A single tryptophan, the only one in the chain, sits in a loop of this GCN5 family acetyltransferase, at a site otherwise built largely from helices. Here we edit a 76-residue minibinder that lies across that site. The structures and all effects on binding are computed predictions, not measurements.

The target sequence is MLRIETLSKTHNRKQFDCGNESLNRYLQQTARQHTDKGIARTFVLINDAKPSNILGFLTLIVCEIQTDELPVPFAKKYPRIAPAAKLARLAVSKDWQRQGLGKLMMTDAIQRVISISQNVGIIGFLVDAKDETAKRYYQRYGFIEFSVLLLKLFLPIDTLRKALQGVPRPKSILGSLFK

The starting binder is DLEEFLRKVFEKITPKGLLGFLLRALEAFNEYIAEKGKNYSDEELKELYRIFFKVHDEEMEKRRKKEKKKEEKKEE

Predicted starting complex, target first:
């Protein structure tokens, strides 16, 4: 089955190719150093049957945002500078692209941000969309655009926390279908 | 048929918004795959997730349209 786990020495970074050399080089040369220094956290998507083979990766960081760059209704809620989590990098191996794995990894990132928010103060989750198609995808899930930087998107922590309220757990859903 | 099974699962997921729907739908699917206890090949996993996201995206569009119509009625 597919699993997302912390990048470690057991993963083969040298052969990873997502078609973007900047992202390839980051995984190959920088990601572990950044983890060791506490600058970032990188997670890899693997198949348990071939656990050294990296199918994709994502990188999470913390950052500060200038909240006056958000639309006015949201900017009023926060101090002018506030902490947030950011999806700094998201890449899928060429061999696995167009199978929805970018969405799978985004979902994992969102769940990690929800978990982080339980223990540290952050106001939400940032992504940079590479184009308008990616932007529309993020907006379906409640990401809002910044007022000036239209490909920069923000998901408020309140939206994240409310997303799961009153929704049955997976075990309950599956149990009702098999009875 | 996997598509029909997924549609039944999605019918039981009633979150307030589309984000909660995505998170719970994917959790249920991953638990379903894990309960099968099978070592899936790369090609099998590609097809399983392709089908999941196909059906999920269709359901997302249905829910988006219902929400849009509901908001239009409030404005009238």
């Amino acid at each position: 089955m597919l699993r997302i786990e912390t990048l470690s020495k057991t993963h083969n970074r040298k052969q990873f190719d997502c078609g973007n050399e900047s992202l390839n080089r980051y995984l190959q040369q920088t990601a572990r150093q950044h983890t060791d220094k506490g600058i970032a956290r990188t997670f890899v998507l693997i198949n348990d049957a071939k656990p050294s083979n990296i199918l994709g990766f994502l990188t999470l960081i913390v950052c500060e945002i200038q909240t006056d760059e958000l639309p006015v209704p949201f900017a009023k809620k926060y101090p002018r500078i506030a902490p947030a989590a950011k999806l700094a990098r998201l890449a899928v191996s060429k061999d696995w692209q167009r199978q929805g794995l970018g969405k799978l990894m985004m979902t994992d990132a969102i769940q990690r941000v929800i978990s982080i928010s339980q223990n540290v103060g952050i106001i939400g989750f940032l992504v940079d969309a590479k184009d308008e198609t990616a932007k529309r995808y993020y907006q379906r899930y409640g990401f809002i655009e910044f007022s000036v930087l239209l490909l920069k998107l923000f998901l408020p922590i309140d939206t994240l926390r409310k997303a799961l309220q009153g929704v049955p757990r997976p075990k309950s859903i599956l149990g009702s279908l098999f009875k | 048929d996997l598509e029909e099974f997924l549609r039944k699962v999605f019918e039981k997921i009633t979150p307030k918004g589309l984000l909660g729907f995505l998170l719970r739908a994917l959790e249920a699917f991953n638990e379903y795959i894990a309960e099968k206890g099978k070592n899936y090949s790369d090609e099998e996993l590609k097809e399983l997730y392709r089908i999941f996201f196909k059906v999920h995206d269709e359901e997302m569009e249905k829910r988006r349209k219902k929400e849009k119509k509901k908001e239009e009625k409030k404005e009238e």

In the starting model, the binder's first helix rests against I173, L177 and F178 near the target's C-terminus. Its second helix crosses target residues including T107, Q111, Y141 and L164, and its third runs past N47, the tryptophan W96 and K103. Each step edits the parent sequence, meaning the best design so far, and is compared with it. Edited positions always belong to the binder.

We begin with F5Y in the first helix and D57F in the third. The two mutations are predicted to compromise affinity for the target. F5 leans on the target's L177 and F178, and D57 forms a salt bridge with its K103, whereas neither replacement keeps a steady contact. The binder's V9 and K12 also let go of L177. A hydrophobic contact and a charge pair disappear together, so this step cannot divide the blame.

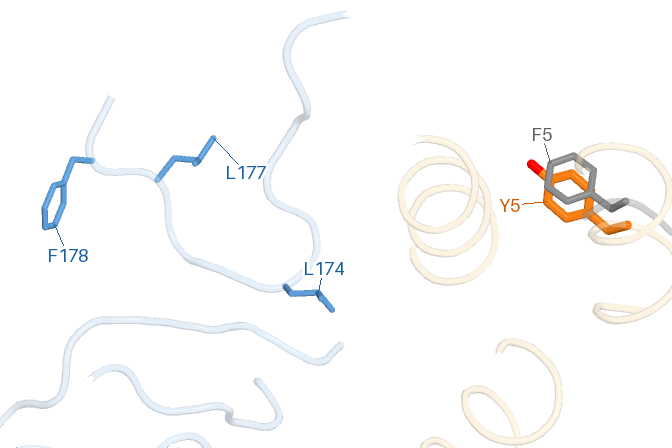
F5Y is shown near the target's L174, L177 and F178, with the old side chain in gray, the new one in orange and target residues in blue. In every panel, a dashed line is a polar contact in that particular model; the text counts only contacts that most of the models share.

Next comes D42H, in the third helix. All told, this variant is predicted to bind more weakly. The aspartate hydrogen-bonds to the target's N47, pairs with K50 and touches W96. Histidine keeps the hydrogen bond and the tryptophan contact but loses the salt bridge, which suggests that a small, negatively charged side chain suits this spot better.

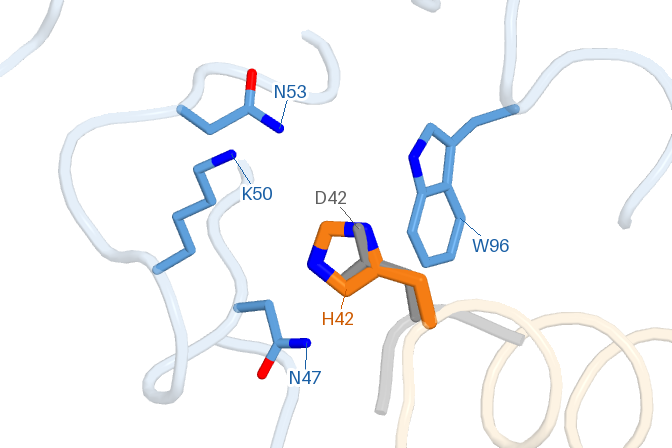
D42H is shown with the target's N47, K50 and W96.

G17T lies in the loop between the first two helices. In the model, the change seems to do nothing for binding. Glycine has no steady partner on the target, and threonine only grazes A163, apparently too lightly to matter. The parent sequence stays as it is.

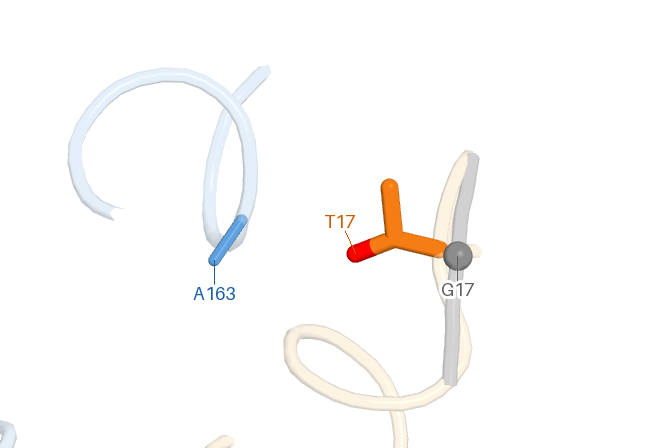
G17T is shown beside the target's A163.

The following step combines F5V with L23K in the second helix. Carrying both, the binder is essentially unchanged in predicted binding. V5 only brushes the target's L177. K23 keeps leucine's contacts with Q111 and L164, perhaps through the greasy stem of its side chain, but gives up T107 and I110. The binder's P15 and L19 pick up the target's V167 and L164, respectively, which may offset losses here and elsewhere. Neither edit is kept.

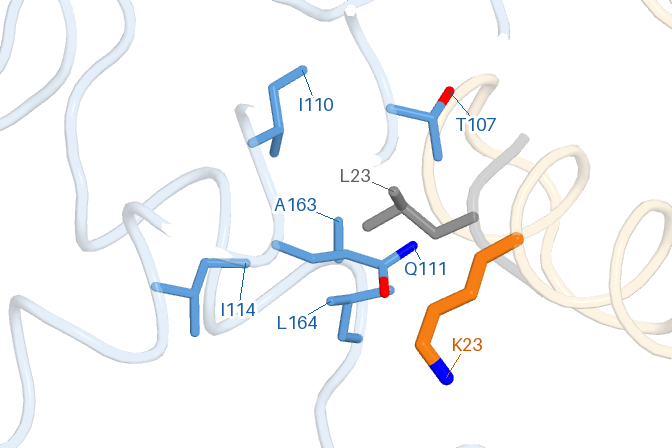
L23K is shown among the target's T107, I110, Q111 and L164.

Now F5I is paired with I13F, just past the first helix. The changes are neutral for predicted binding. I5 still meets the target's L177, though not F178, while F13 loses the contact that isoleucine makes with I173. Position 5 thus appears able to accept a nonpolar side chain without a ring, at least in these combinations. We keep the parent sequence.

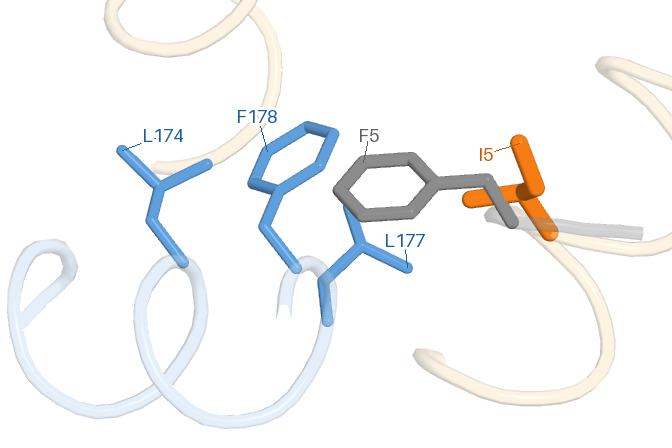
F5I is shown facing the target's L174, L177 and F178.

E27Y, in the second helix, is predicted to compromise affinity. Like glutamate, the tyrosine hydrogen-bonds to the target's Q111 and touches P170, and it also leans against Q111. The only contact lost is a remote one, between the binder's A34 and the target's M1, so the contacts offer no clear explanation.

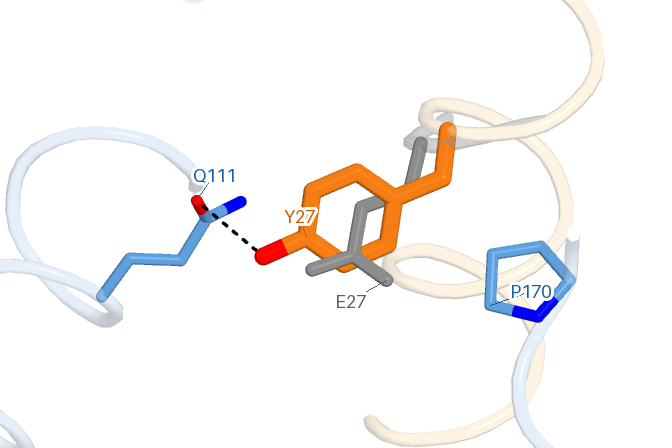
E27Y is shown with the target's Q111 and P170.

The next step joins E27Q to F53W in the third helix. All told, the variant is predicted to bind more strongly. Q27 trades the target's Q111 and P170 for I173. W53 stays against G100 and K103, leaves L104, and adds a hydrogen bond to the backbone of Q99, something phenylalanine cannot do because it lacks the indole NH. The binder's R24 also gains a hydrogen bond to the backbone of the target's V167. Either edit could be responsible, and both enter the parent sequence.

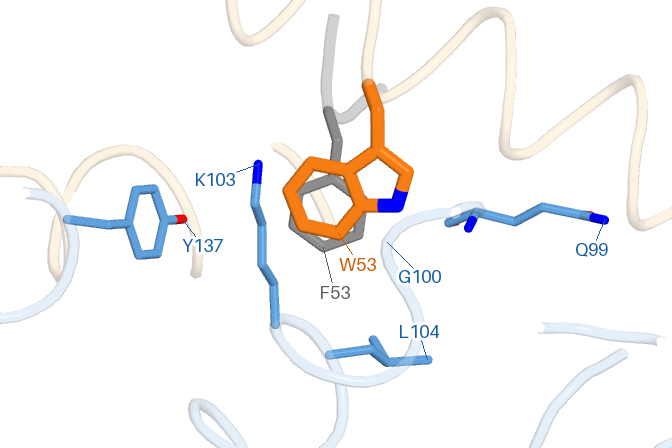
F53W is shown with the target's Q99, G100, K103 and L104.

L18Q and E31L both fall in the second helix, and together they seem to do little to predicted binding. Q18 keeps the target's Y141 but loses R140. In the current parent sequence, E31 hydrogen-bonds to the target's S172 and to the backbone of I173 and L174, while leucine holds no steady contact at all. That these bonds can go so cheaply suggests that a polar network in one model need not be essential. The edits are left behind.

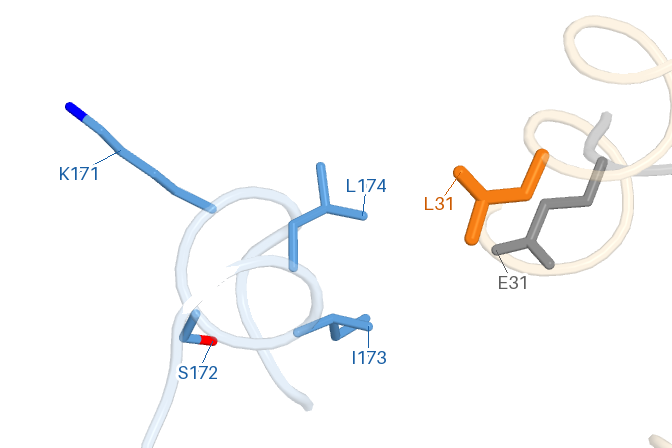
E31L is shown near the target's K171, S172, I173 and L174.

With I33M, farther along the second helix, the binder is improved in predicted binding. Both side chains touch the target's M1, and the binder's Y40 now joins them. A longer, unbranched side chain may fit the target's N-terminus more easily. The contacts are only a partial guide, though, since the binder's F5 and E31 lose the target's L174, and its D42 loses the salt bridge to K50. I33M is carried forward.

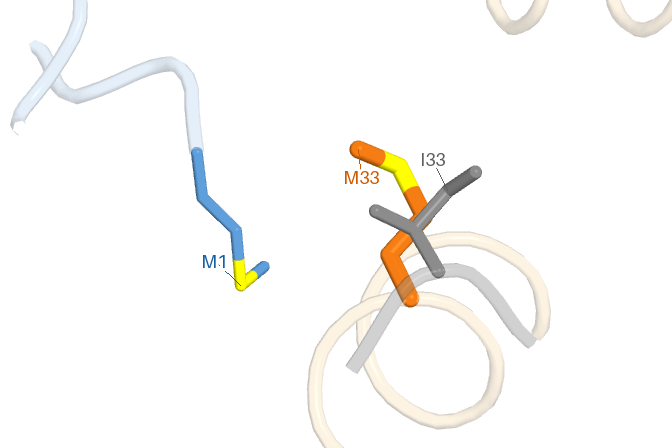
I33M is shown next to the target's M1.

The L22I change, also in the second helix, is predicted to hurt binding. Either isomer contacts the target's Y141, and the variant even gains interactions elsewhere, including the salt bridge from the binder's D42 to K50. The contacts do not account for the result. One possibility is that isoleucine, which branches close to the backbone, fits this particular spot less comfortably.

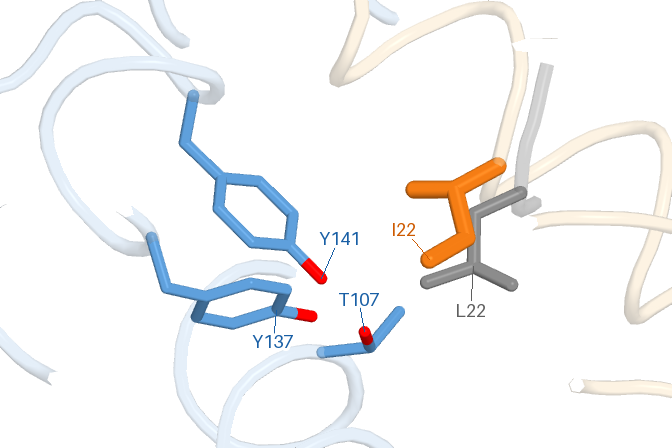
L22I is shown with the target's T107, Y137 and Y141.

We return to D42H, now on the updated parent sequence. The mutation is predicted to compromise affinity severely. Histidine touches the target's N47 and W96 but this time makes no hydrogen bond to N47, and the binder's L45 slips off the target's M1. This parent sequence already lacks the K50 salt bridge in its model, so aspartate's size and hydrogen-bonding geometry probably matter too.

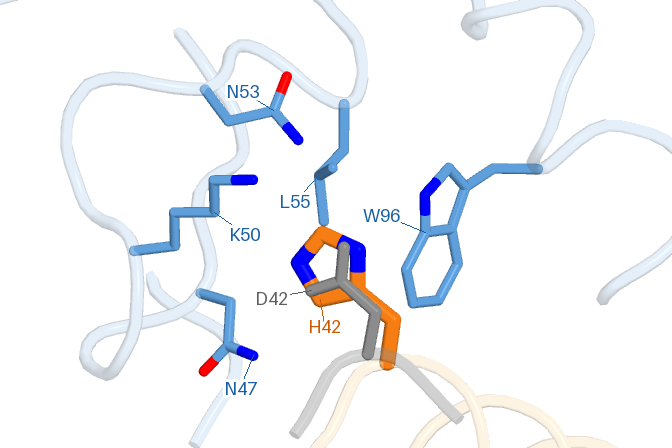
D42H is shown on the updated parent sequence, with the target's N47, K50 and W96.

D42I tests the same position. All told, this variant is predicted to bind far more weakly. Isoleucine has no polar group to take over the hydrogen bond to the target's N47, and the model cannot settle on a reliable binding arrangement, so there are no new contacts to read. Together with the histidine results, this points to a specific need for aspartate's compact, polar side chain.

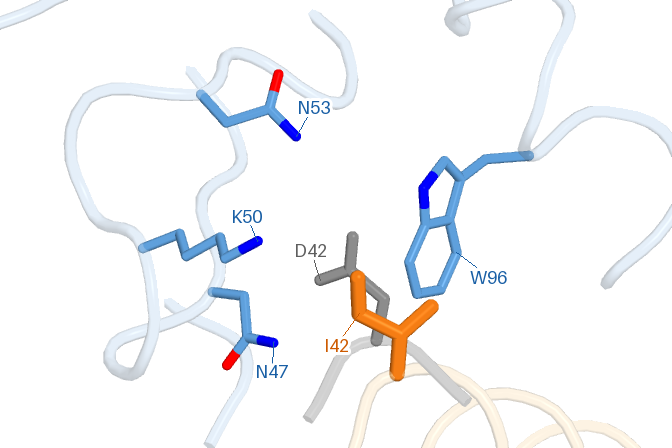
D42I is shown near the target's N47, K50 and W96.

R24Q, in the second helix, seems to make no real difference to predicted binding. Arginine lies against the target's V167, which the shorter glutamine only skims, and the salt bridge between the binder's D42 and the target's K50 reappears. The positive charge at position 24 looks dispensable here, but nothing is gained and R24 stays.

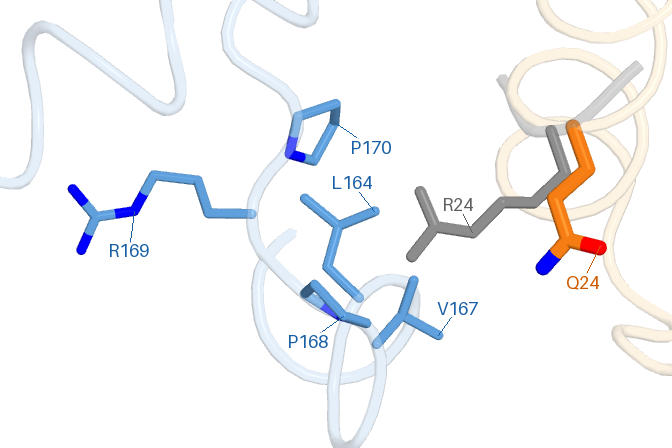
R24Q is shown beside the target's L164, V167, P168, R169 and P170.

Carrying K46M in its third helix, the binder is heavily impaired in predicted binding. Lysine lies along the target's W96 and Q99 and hydrogen-bonds to the backbone of D95. Methionine keeps the first two contacts and adds L101, but it has no amino group to make that bond. The binder's L45 also loses W96, and its Y40 loses M1. Extra nonpolar contact apparently cannot replace lysine's charged tip.

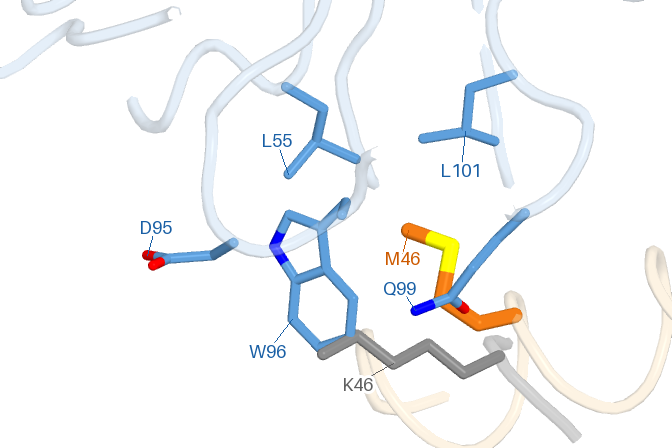
K46M is shown with the target's D95, W96, Q99 and L101.

The L26V change, in the middle of the second helix, is predicted to help binding. Leucine touches the target's L104 and T107, while the smaller valine reaches only T107. The new contacts appear in the first helix, where F5 gains the target's L174 and L177, and K12 gains I173. Trimming this side chain may let the whole binder seat differently, even though its L23 loses Q111 and its Y40 loses M1. L26V joins the parent sequence.

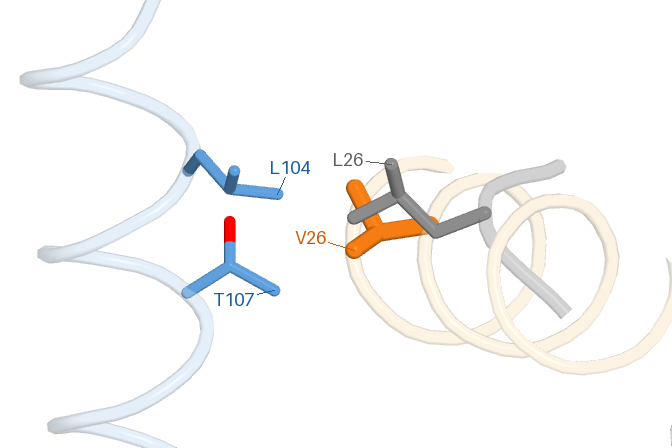
L26V is shown against the target's L104 and T107.

F5Y now returns on its own. The mutation is predicted to compromise affinity. F5 nestles among the target's L174, L177 and F178, whereas tyrosine keeps none of them, and the binder's K8, V9 and K12 lose contacts with the same target helix. Since valine and isoleucine were tolerated in earlier pairs, the likely problem is the polar hydroxyl, or the length it adds, in a hydrophobic patch.

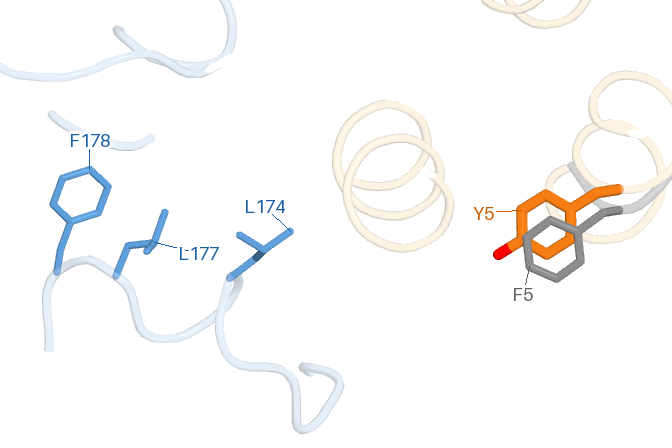
F5Y is shown on the current parent sequence, with the target's L174, L177 and F178.

V9A sits one helical turn along. All told, the variant is predicted to bind more weakly. Valine touches the target's I173 and L177, while alanine holds neither, and the binder's F5 comes away from its partners as well. New hydrogen bonds from the binder's R24 to the backbone of the target's A163 and Q165 evidently do not compensate. F5 and V9 seem to work as a unit.

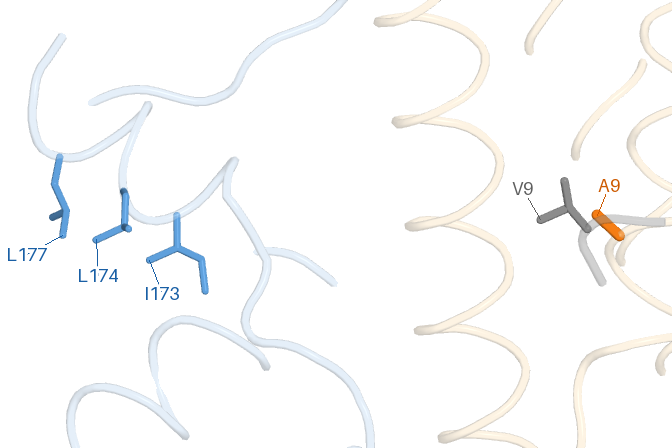
V9A is shown facing the target's I173, L174 and L177.

Q27Y revisits the second helix, and the change seems to hurt predicted binding. In this parent sequence, glutamine hydrogen-bonds to the target's Q111. Tyrosine turns instead toward V167, P168 and P170, and the binder's F5 loses L174, L177 and F178. Tyrosine also fared worse here when it kept the Q111 bond, so its bulk is a more consistent explanation than the lost bond alone.

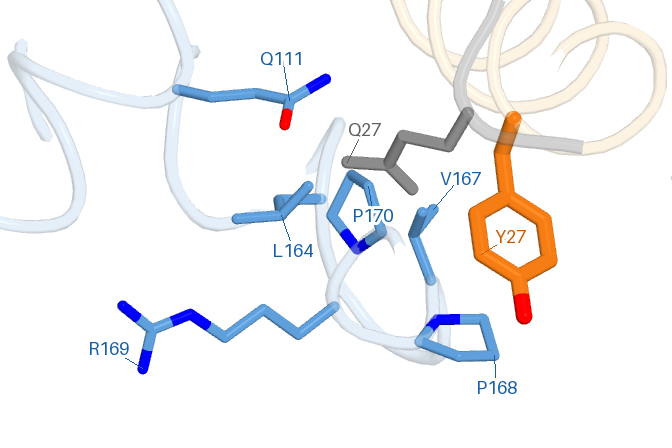
Q27Y is shown with the target's Q111, V167, P168 and P170.

The best design overall carries L26V, E27Q, I33M and F53W. It is predicted to bind far better than the starting design, and its interface is modelled with confidence.

Its sequence is DLEEFLRKVFEKITPKGLLGFLLRAVQAFNEYMAEKGKNYSDEELKELYRIFWKVHDEEMEKRRKKEKKKEEKKEE

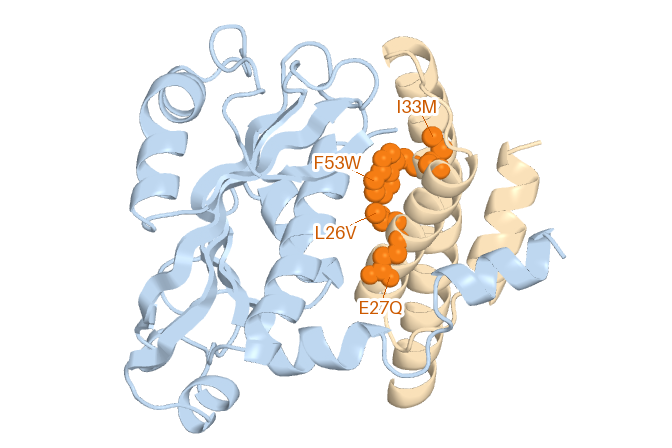
The final complex is shown with the target in pale blue, the binder in pale orange and the side chains that differ from the start as orange spheres.

Against this target, the predictions favor precise polar partners near the tryptophan. The binder's D42 meets the target's N47, K50 and W96, and its K46 lies along W96 to reach the backbone of D95. Replacing them brings the largest predicted losses, so avoid histidine or isoleucine at 42 and methionine at 46. At the target's C-terminal helix, the predictions favor nonpolar side chains large enough to reach I173, L174, L177 and F178. The binder's F5 and V9 serve, while tyrosine at 5 and alanine at 9 do not.

Between these regions, the models prefer leucine over isoleucine at binder position 22, against the target's Y141, and a compact valine at 26, against T107. A flexible methionine at 33 suits the target's M1. Glutamine at 27, beside Q111, and tryptophan at 53, over G100, K103 and L104, are favored as a pair, while tyrosine at 27 is best avoided. Binder positions 17 and 24 look more forgiving, as do 18 and 31 when changed together.